Mutational analysis of a minibinder against the MutS2 Smr domain

An aspartate on an acidic helix, ringed by basic side chains of the starting binder, marked the site on the Smr domain of endonuclease MutS2 from Lachnospira eligens. All structures and outcomes were computed, and none was tested by experiment.

Target sequence: INLLGCTVDEAVARLDKYLDDAYIARIPQVRIVHGKGTGALRNGVTAYLRGVPYIKSFRLGEIGEGDAGVTIVDFK

Starting 74-residue minibinder: NRIREAILRSIRIFQRAKEALQALIREVRRERDRAGGGEADELSALIDILKSIRNRFRGSKHALFRLLERVDAQ

Predicted structure:
């Protein structure tokens, strides 16, 4: 999912729907593009992810995955 | 599993309610952007209230996912 250009509130709203649908569909992993920028969008996404009960873990992307501009989410 | 399916149906209800609130937030924001001065400030306060209500629906939905996890663990 690509969140570039969103305010934090709109990004979390889109992400909340996307993650529910992906988890229910049994998708094991998703990729969130938030960019580096000022860090506001990345920090807002990260804070939101901590409260999602069905997430196993999440991490910033590696080189080749989108680096710090991407978060990788693994579902439970 | 009928219990699992019932929980998922409840989750979808909260998702739809949350989405309806998000659509309302977008509409009020568009009106705020057209407004000026005190009206824009009042619409901003309304947006904050709507976000609080939406966040309560999101929280309830997440609690139902926790229940789903407990059911799936049995």

The binder's two helices faced that aspartate, Asp16, and the target's Asp9, Glu10 and Asp20. Helix 2 also covered a more hydrophobic target patch comprising Tyr23, Ile24, Tyr48 and the loop from Val52 to Tyr54. Each trial mutated the current lead, initially the starting binder.

Trial 1 introduced p.Gln22Tyr in helix 1, where glutamine hydrogen-bonded to target Glu10 and touched Ala13. Predicted affinity decreased. Tyrosine lay against target Asp9, Glu10 and Ala13 without the hydrogen bond, and binder Arg26 lost its salt bridge to Glu10, suggesting that the ring disrupted a polar network.

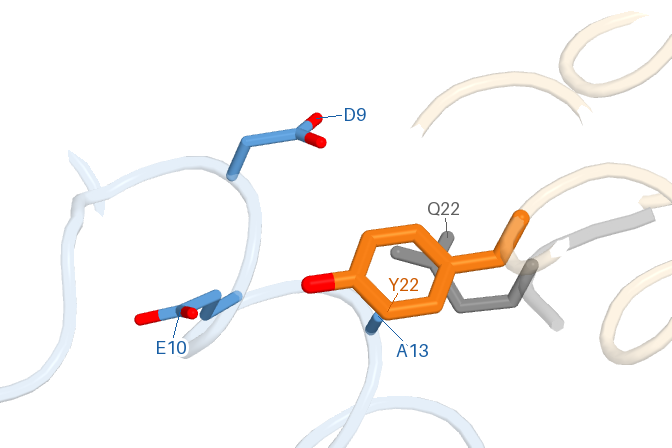
The p.Gln22Tyr site, with the old side chain gray, the new one orange, and target Asp9, Glu10 and Ala13 blue. In every panel, a dashed line is a polar contact in that particular model; the text goes by what most predictions agree on, which may be fewer bonds.

In trial 2, p.Glu19Asp shortened a helix 1 residue salt-bridged to target Lys17. The modelled interface was about as good as before, and the lead stood. Aspartate kept the bridge, so the extra length seemed unnecessary.

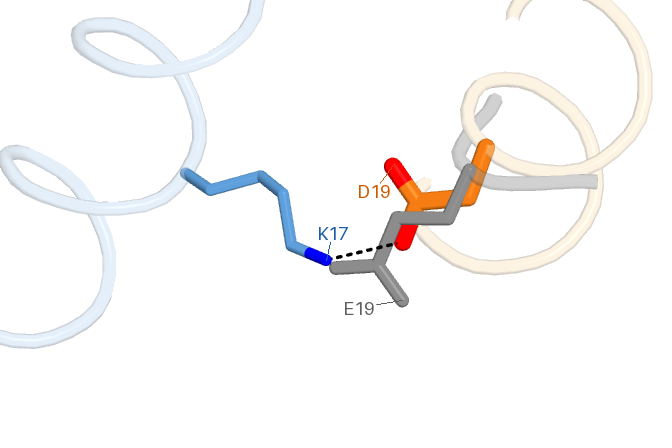
Mutation p.Glu19Asp beside target Lys17.

Trial 3 tested p.His62Asn in helix 2, where histidine hydrogen-bonded to target Asp16 and rested on Tyr48, Val52 and Pro53. Predicted affinity held level, and the mutation was not kept. Asparagine reached only Pro53; the contacts did not explain why this cost so little.

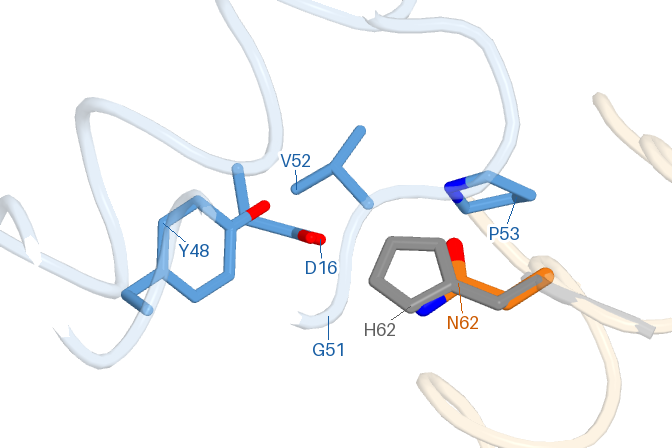
Mutation p.His62Asn with target Asp16, Tyr48, Val52 and Pro53.

In trial 4, p.Glu69Ile replaced a helix 2 glutamate that paired with target Lys76 and hydrogen-bonded to the Tyr54 backbone. The modelled interface improved, giving a new lead. Isoleucine settled against target Pro53 and Tyr54, whose rings probably suited a nonpolar partner better than a charge that is costly to strip of water.

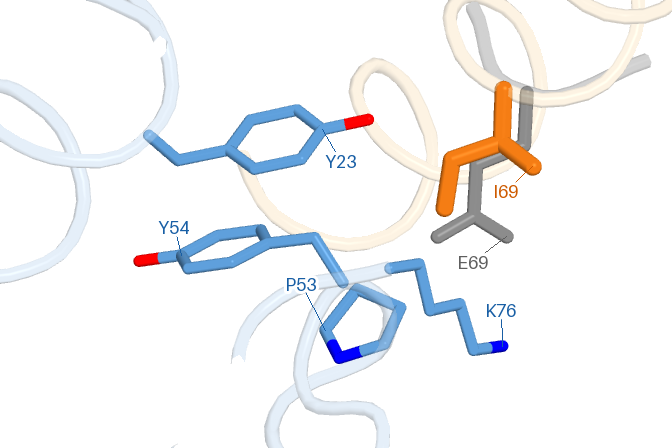
Mutation p.Glu69Ile with target Pro53, Tyr54 and Lys76.

Trial 5 applied p.Glu42Ala/p.His62Phe to helix 2. Glu42 had no lasting target contact, while His62 touched target Tyr48, Val52 and Pro53. The variant was expected to bind about equally well and was set aside. Phenylalanine met the same partners, one ring apparently standing in for another.

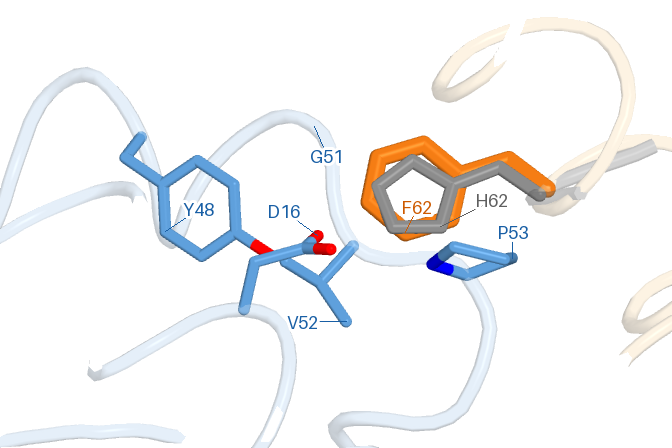
Mutation p.His62Phe with target Tyr48, Val52 and Pro53.

In trial 6, p.Arg58His altered a helix 2 arginine that lay against target Asp16 in a salt bridge. Predicted affinity decreased slightly. Histidine touched target Tyr48 instead, and binder Gln15 and Gln22 lost hydrogen bonds to target Asp20 and Glu10, respectively. Contacts gained elsewhere seemingly fell short of compensating.

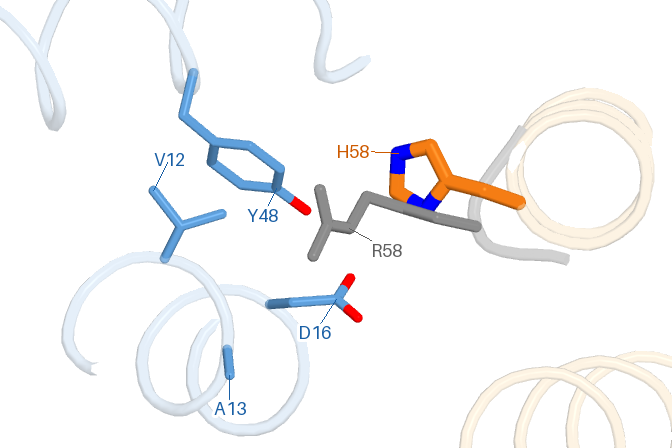
Mutation p.Arg58His with target Asp16 and Tyr48.

Trial 7 made p.Ile69Met, changing the residue resting on target Pro53 and Tyr54. The variant was expected to be a slightly stronger binder and became the current lead. Methionine retained those partners and reached target Lys76, plausibly through its greater length and flexibility.

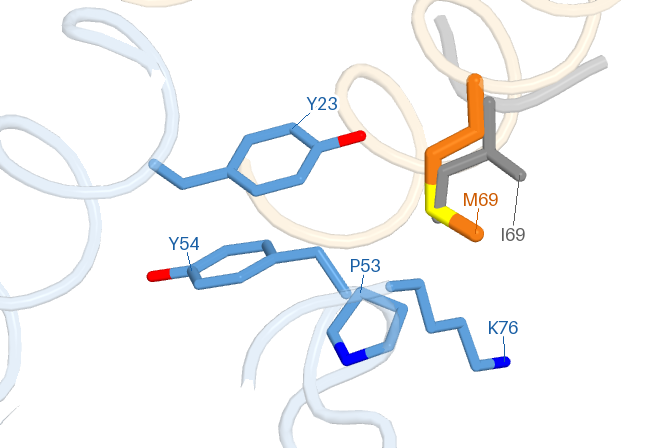
Mutation p.Ile69Met with target Pro53, Tyr54 and Lys76.

Trial 8 combined p.Lys61Asn/p.Phe65Val in helix 2. Lys61 formed salt bridges with target Asp16 and Asp20, and Phe65 nestled among target Asp20, Tyr23, Ile24 and Tyr54. The modelled interface deteriorated sharply. Asparagine only hydrogen-bonded to Asp20, valine reached only Tyr23 and Tyr54, and binder Arg58 lost its bridge to Asp16. Lost charge, lost aromatic bulk or both could have been responsible.

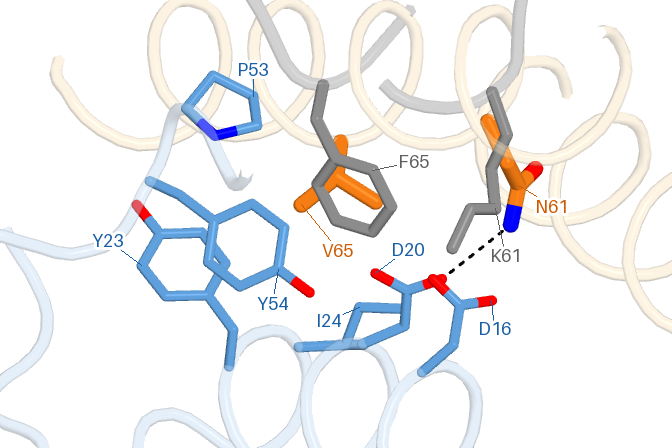
Mutations p.Lys61Asn/p.Phe65Val with target Asp16, Asp20, Tyr23, Ile24 and Tyr54.

In trial 9, p.Arg58Met/p.Arg66Ile replaced helix 2 arginines that respectively bridged to target Asp16 and touched Pro53. Predicted affinity scarcely moved, leaving the lead in place. Met58 lay against target Asp16 and Tyr48, and Ile66 stayed on Pro53, so packing may have substituted for the salt bridge.

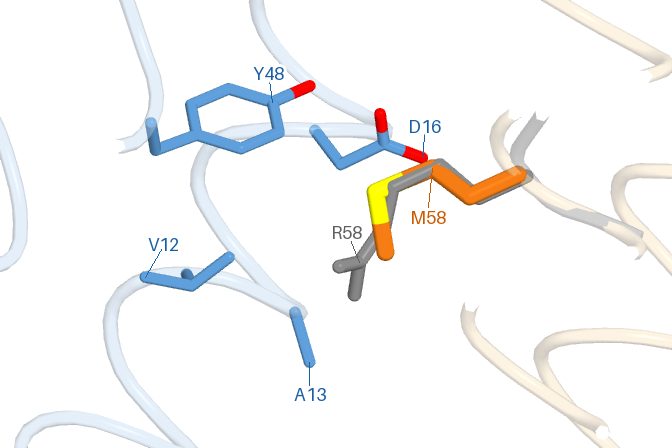
Mutation p.Arg58Met with target Asp16 and Tyr48.

Trial 10 introduced p.Lys18Ile/p.Arg54Tyr, in helices 1 and 2, at residues salt-bridged to target Asp16 and Asp9, respectively. Modelled interface quality was essentially unchanged, and neither was kept. Isoleucine had no persistent contact and tyrosine only grazed target Ala13. A new bridge from binder Lys51 to Asp9 perhaps offset the losses.

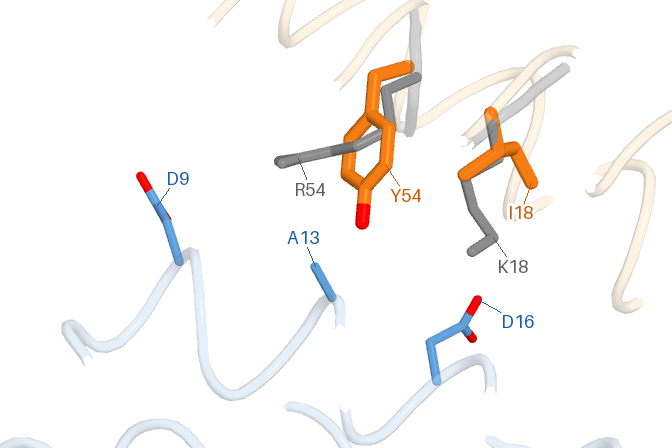
Mutations p.Lys18Ile/p.Arg54Tyr with target Asp9, Ala13 and Asp16.

Trial 11 tested p.Glu19Ala/p.Ile49Ser. Glu19 paired with target Lys17, whereas Ile49, in helix 2, had no regular target partner. Predicted affinity increased slightly, and both mutations entered the current lead. Neither new residue consistently touched the target, so the Lys17 bridge appeared dispensable, but the contacts left the gain unexplained.

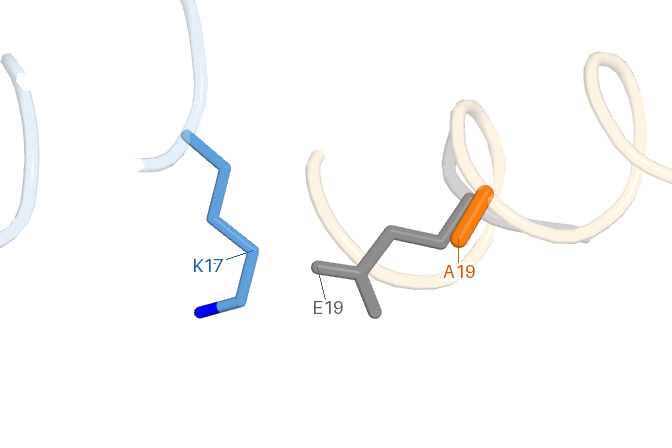
Mutation p.Glu19Ala beside target Lys17.

In trial 12, p.Arg16Ala/p.His62Phe changed a helix 1 arginine without lasting target contact and the histidine then engaging target Asp16, Val52 and Pro53. Expected binding stayed about the same, as did the choice of lead. Alanine found no partner, while phenylalanine traded the Asp16 hydrogen bond for contact with target Tyr48, apparently an even exchange.

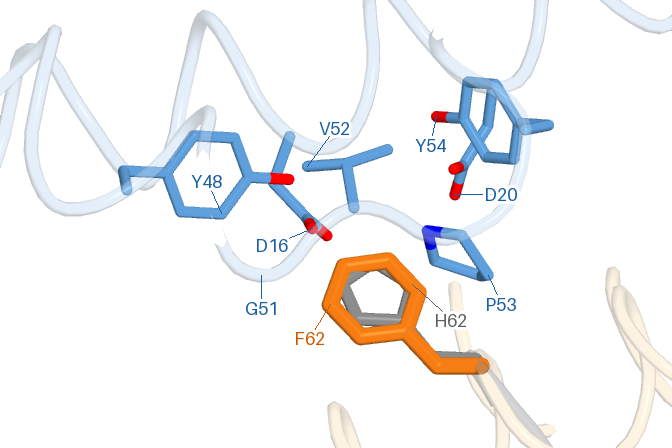
Mutation p.His62Phe with target Asp16, Tyr48, Val52 and Pro53.

Trial 13, p.Phe65Tyr, added a hydroxyl to the ring seated among target Asp20, Tyr23, Ile24 and Tyr54. The result was expected to be a weaker binder. Both the ring and binder Leu8 lost touch with Ile24, suggesting that this largely nonpolar spot accommodated the hydroxyl poorly.

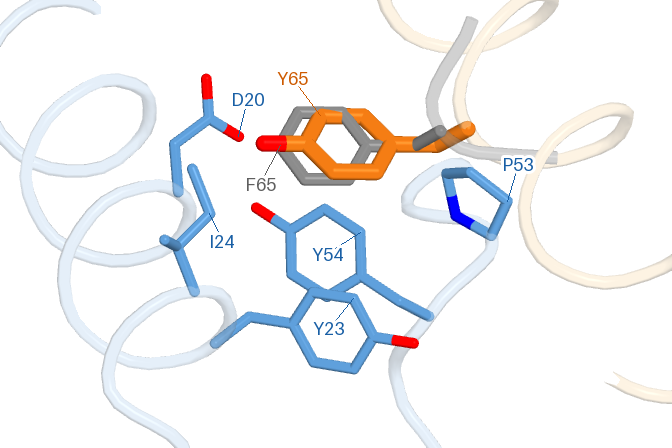
Mutation p.Phe65Tyr with target Asp20, Tyr23, Ile24 and Tyr54.

Trial 14 applied p.Gln15His/p.Gln22His to helix 1. Gln15 hydrogen-bonded to target Asp20, and Gln22 to target Asp9 and Glu10. The modelled interface deteriorated. His15 preserved its bond, but His22 merely brushed target Ala13, and binder Arg26 and Arg29 lost their bridges to Glu10. The resemblance to trial 1 pointed to position 22, although neither histidine was tested alone.

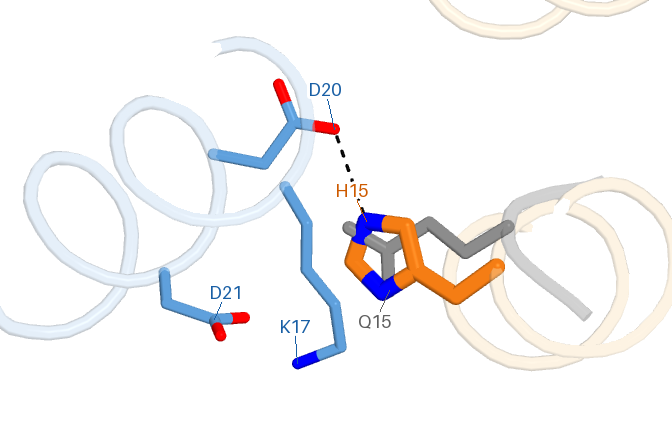
Mutation p.Gln15His with target Lys17, Asp20 and Asp21.

Trial 15 combined p.Lys18Gln/p.His62Phe. Lys18 formed a salt bridge with target Asp16, to which His62 hydrogen-bonded while touching target Val52 and Pro53. The modelled interface improved slightly, and both mutations were carried forward. Gln18 hydrogen-bonded to Asp16, Phe62 added target Tyr48, and binder Arg12 and Gln15 engaged target Asp21. Because earlier pairs containing Phe62 had been neutral, Gln18 or the combination probably supplied the gain.

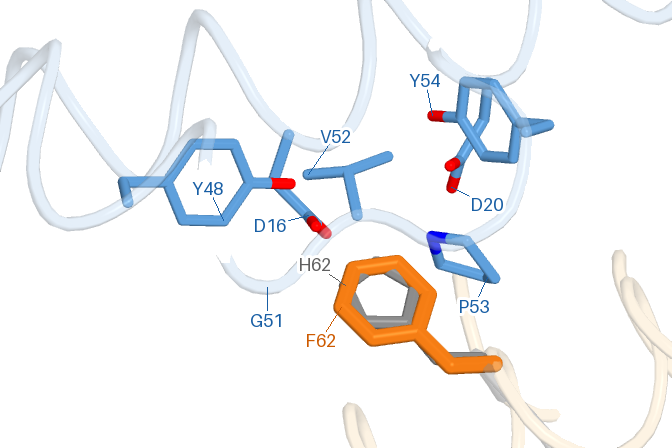
Mutation p.His62Phe near target Asp16, Tyr48, Val52 and Pro53.

In trial 16, p.Arg4Asp/p.Gln18Asn replaced a helix 1 arginine near the similarly charged target Arg26 and shortened the glutamine bonded to target Asp16. Predicted affinity decreased. Binder Asp4 made no stable contact, and Asn18 hardly reached Asp16. The lost hydrogen bond may have outweighed any relief of repulsion, but isoleucine had been tolerated without that bond in trial 10, so the cause remained uncertain.

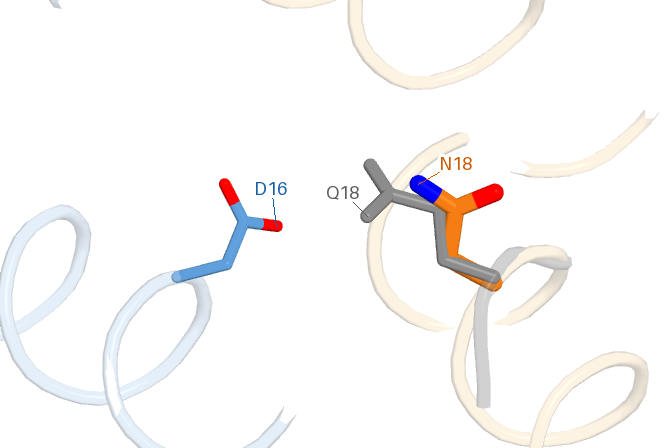
Mutation p.Gln18Asn beside target Asp16.

Trial 17 tested p.Gln18Glu/p.Met69Leu. Gln18 hydrogen-bonded to target Asp16, and Met69 now covered target Tyr23, Pro53 and Tyr54. A weaker binder was predicted. Glu18 put negative charge near target Asp16 and Asp20, Leu69 touched only target Tyr54 and Lys76, and binder Asp72 lost its bridge to target Arg26. Repulsion and poorer packing were both plausible causes.

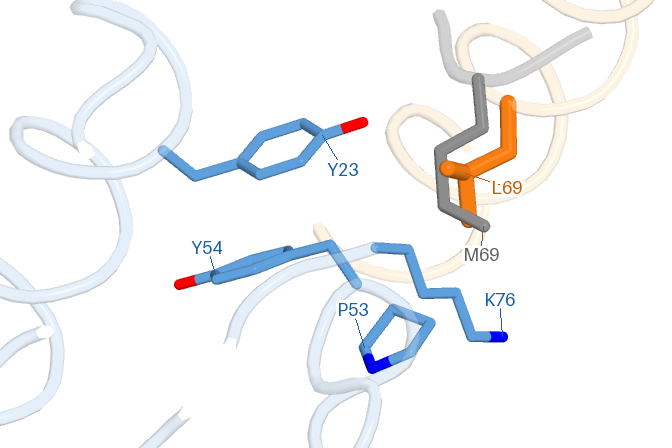
Mutation p.Met69Leu with target Tyr23, Pro53, Tyr54 and Lys76.

The best design was the lead from trial 15, carrying p.Lys18Gln/p.Glu19Ala/p.Ile49Ser/p.His62Phe/p.Glu69Met. Its interface was modelled with confidence, and it was expected to be a far stronger binder than the starting design.

Final sequence: NRIREAILRSIRIFQRAQAALQALIREVRRERDRAGGGEADELSALIDSLKSIRNRFRGSKFALFRLLMRVDAQ

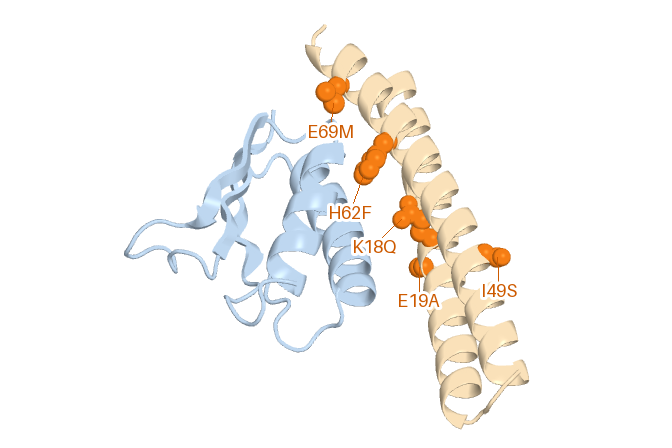
The final complex, with the target pale blue, the binder pale orange, and side chains that differ from the start as orange spheres.

Overall, the predictions favored nonpolar side chains over the target's hydrophobic patch and hydrogen-bond donors or positive charges along its acidic helix. On the patch, the clearest preferences were for phenylalanine at binder position 65 and methionine, slightly ahead of isoleucine, at 69; position 62 accepted histidine, asparagine or phenylalanine. Along the acidic helix, the favored binder kept Gln22 beside Arg26 and Arg29, with Gln15, Gln18 and Lys61 facing target Asp16 and Asp20, although the evidence for these last three came from paired mutations. Salt bridges from binder positions 19, 54 and 58 appeared replaceable in the combinations tried. The predictions argued against rings at 22, tyrosine at 65, glutamate at 69, histidine at 58 (mildly), glutamate at 18 (tentatively) and, most strongly, shrinking Lys61 and Phe65 together.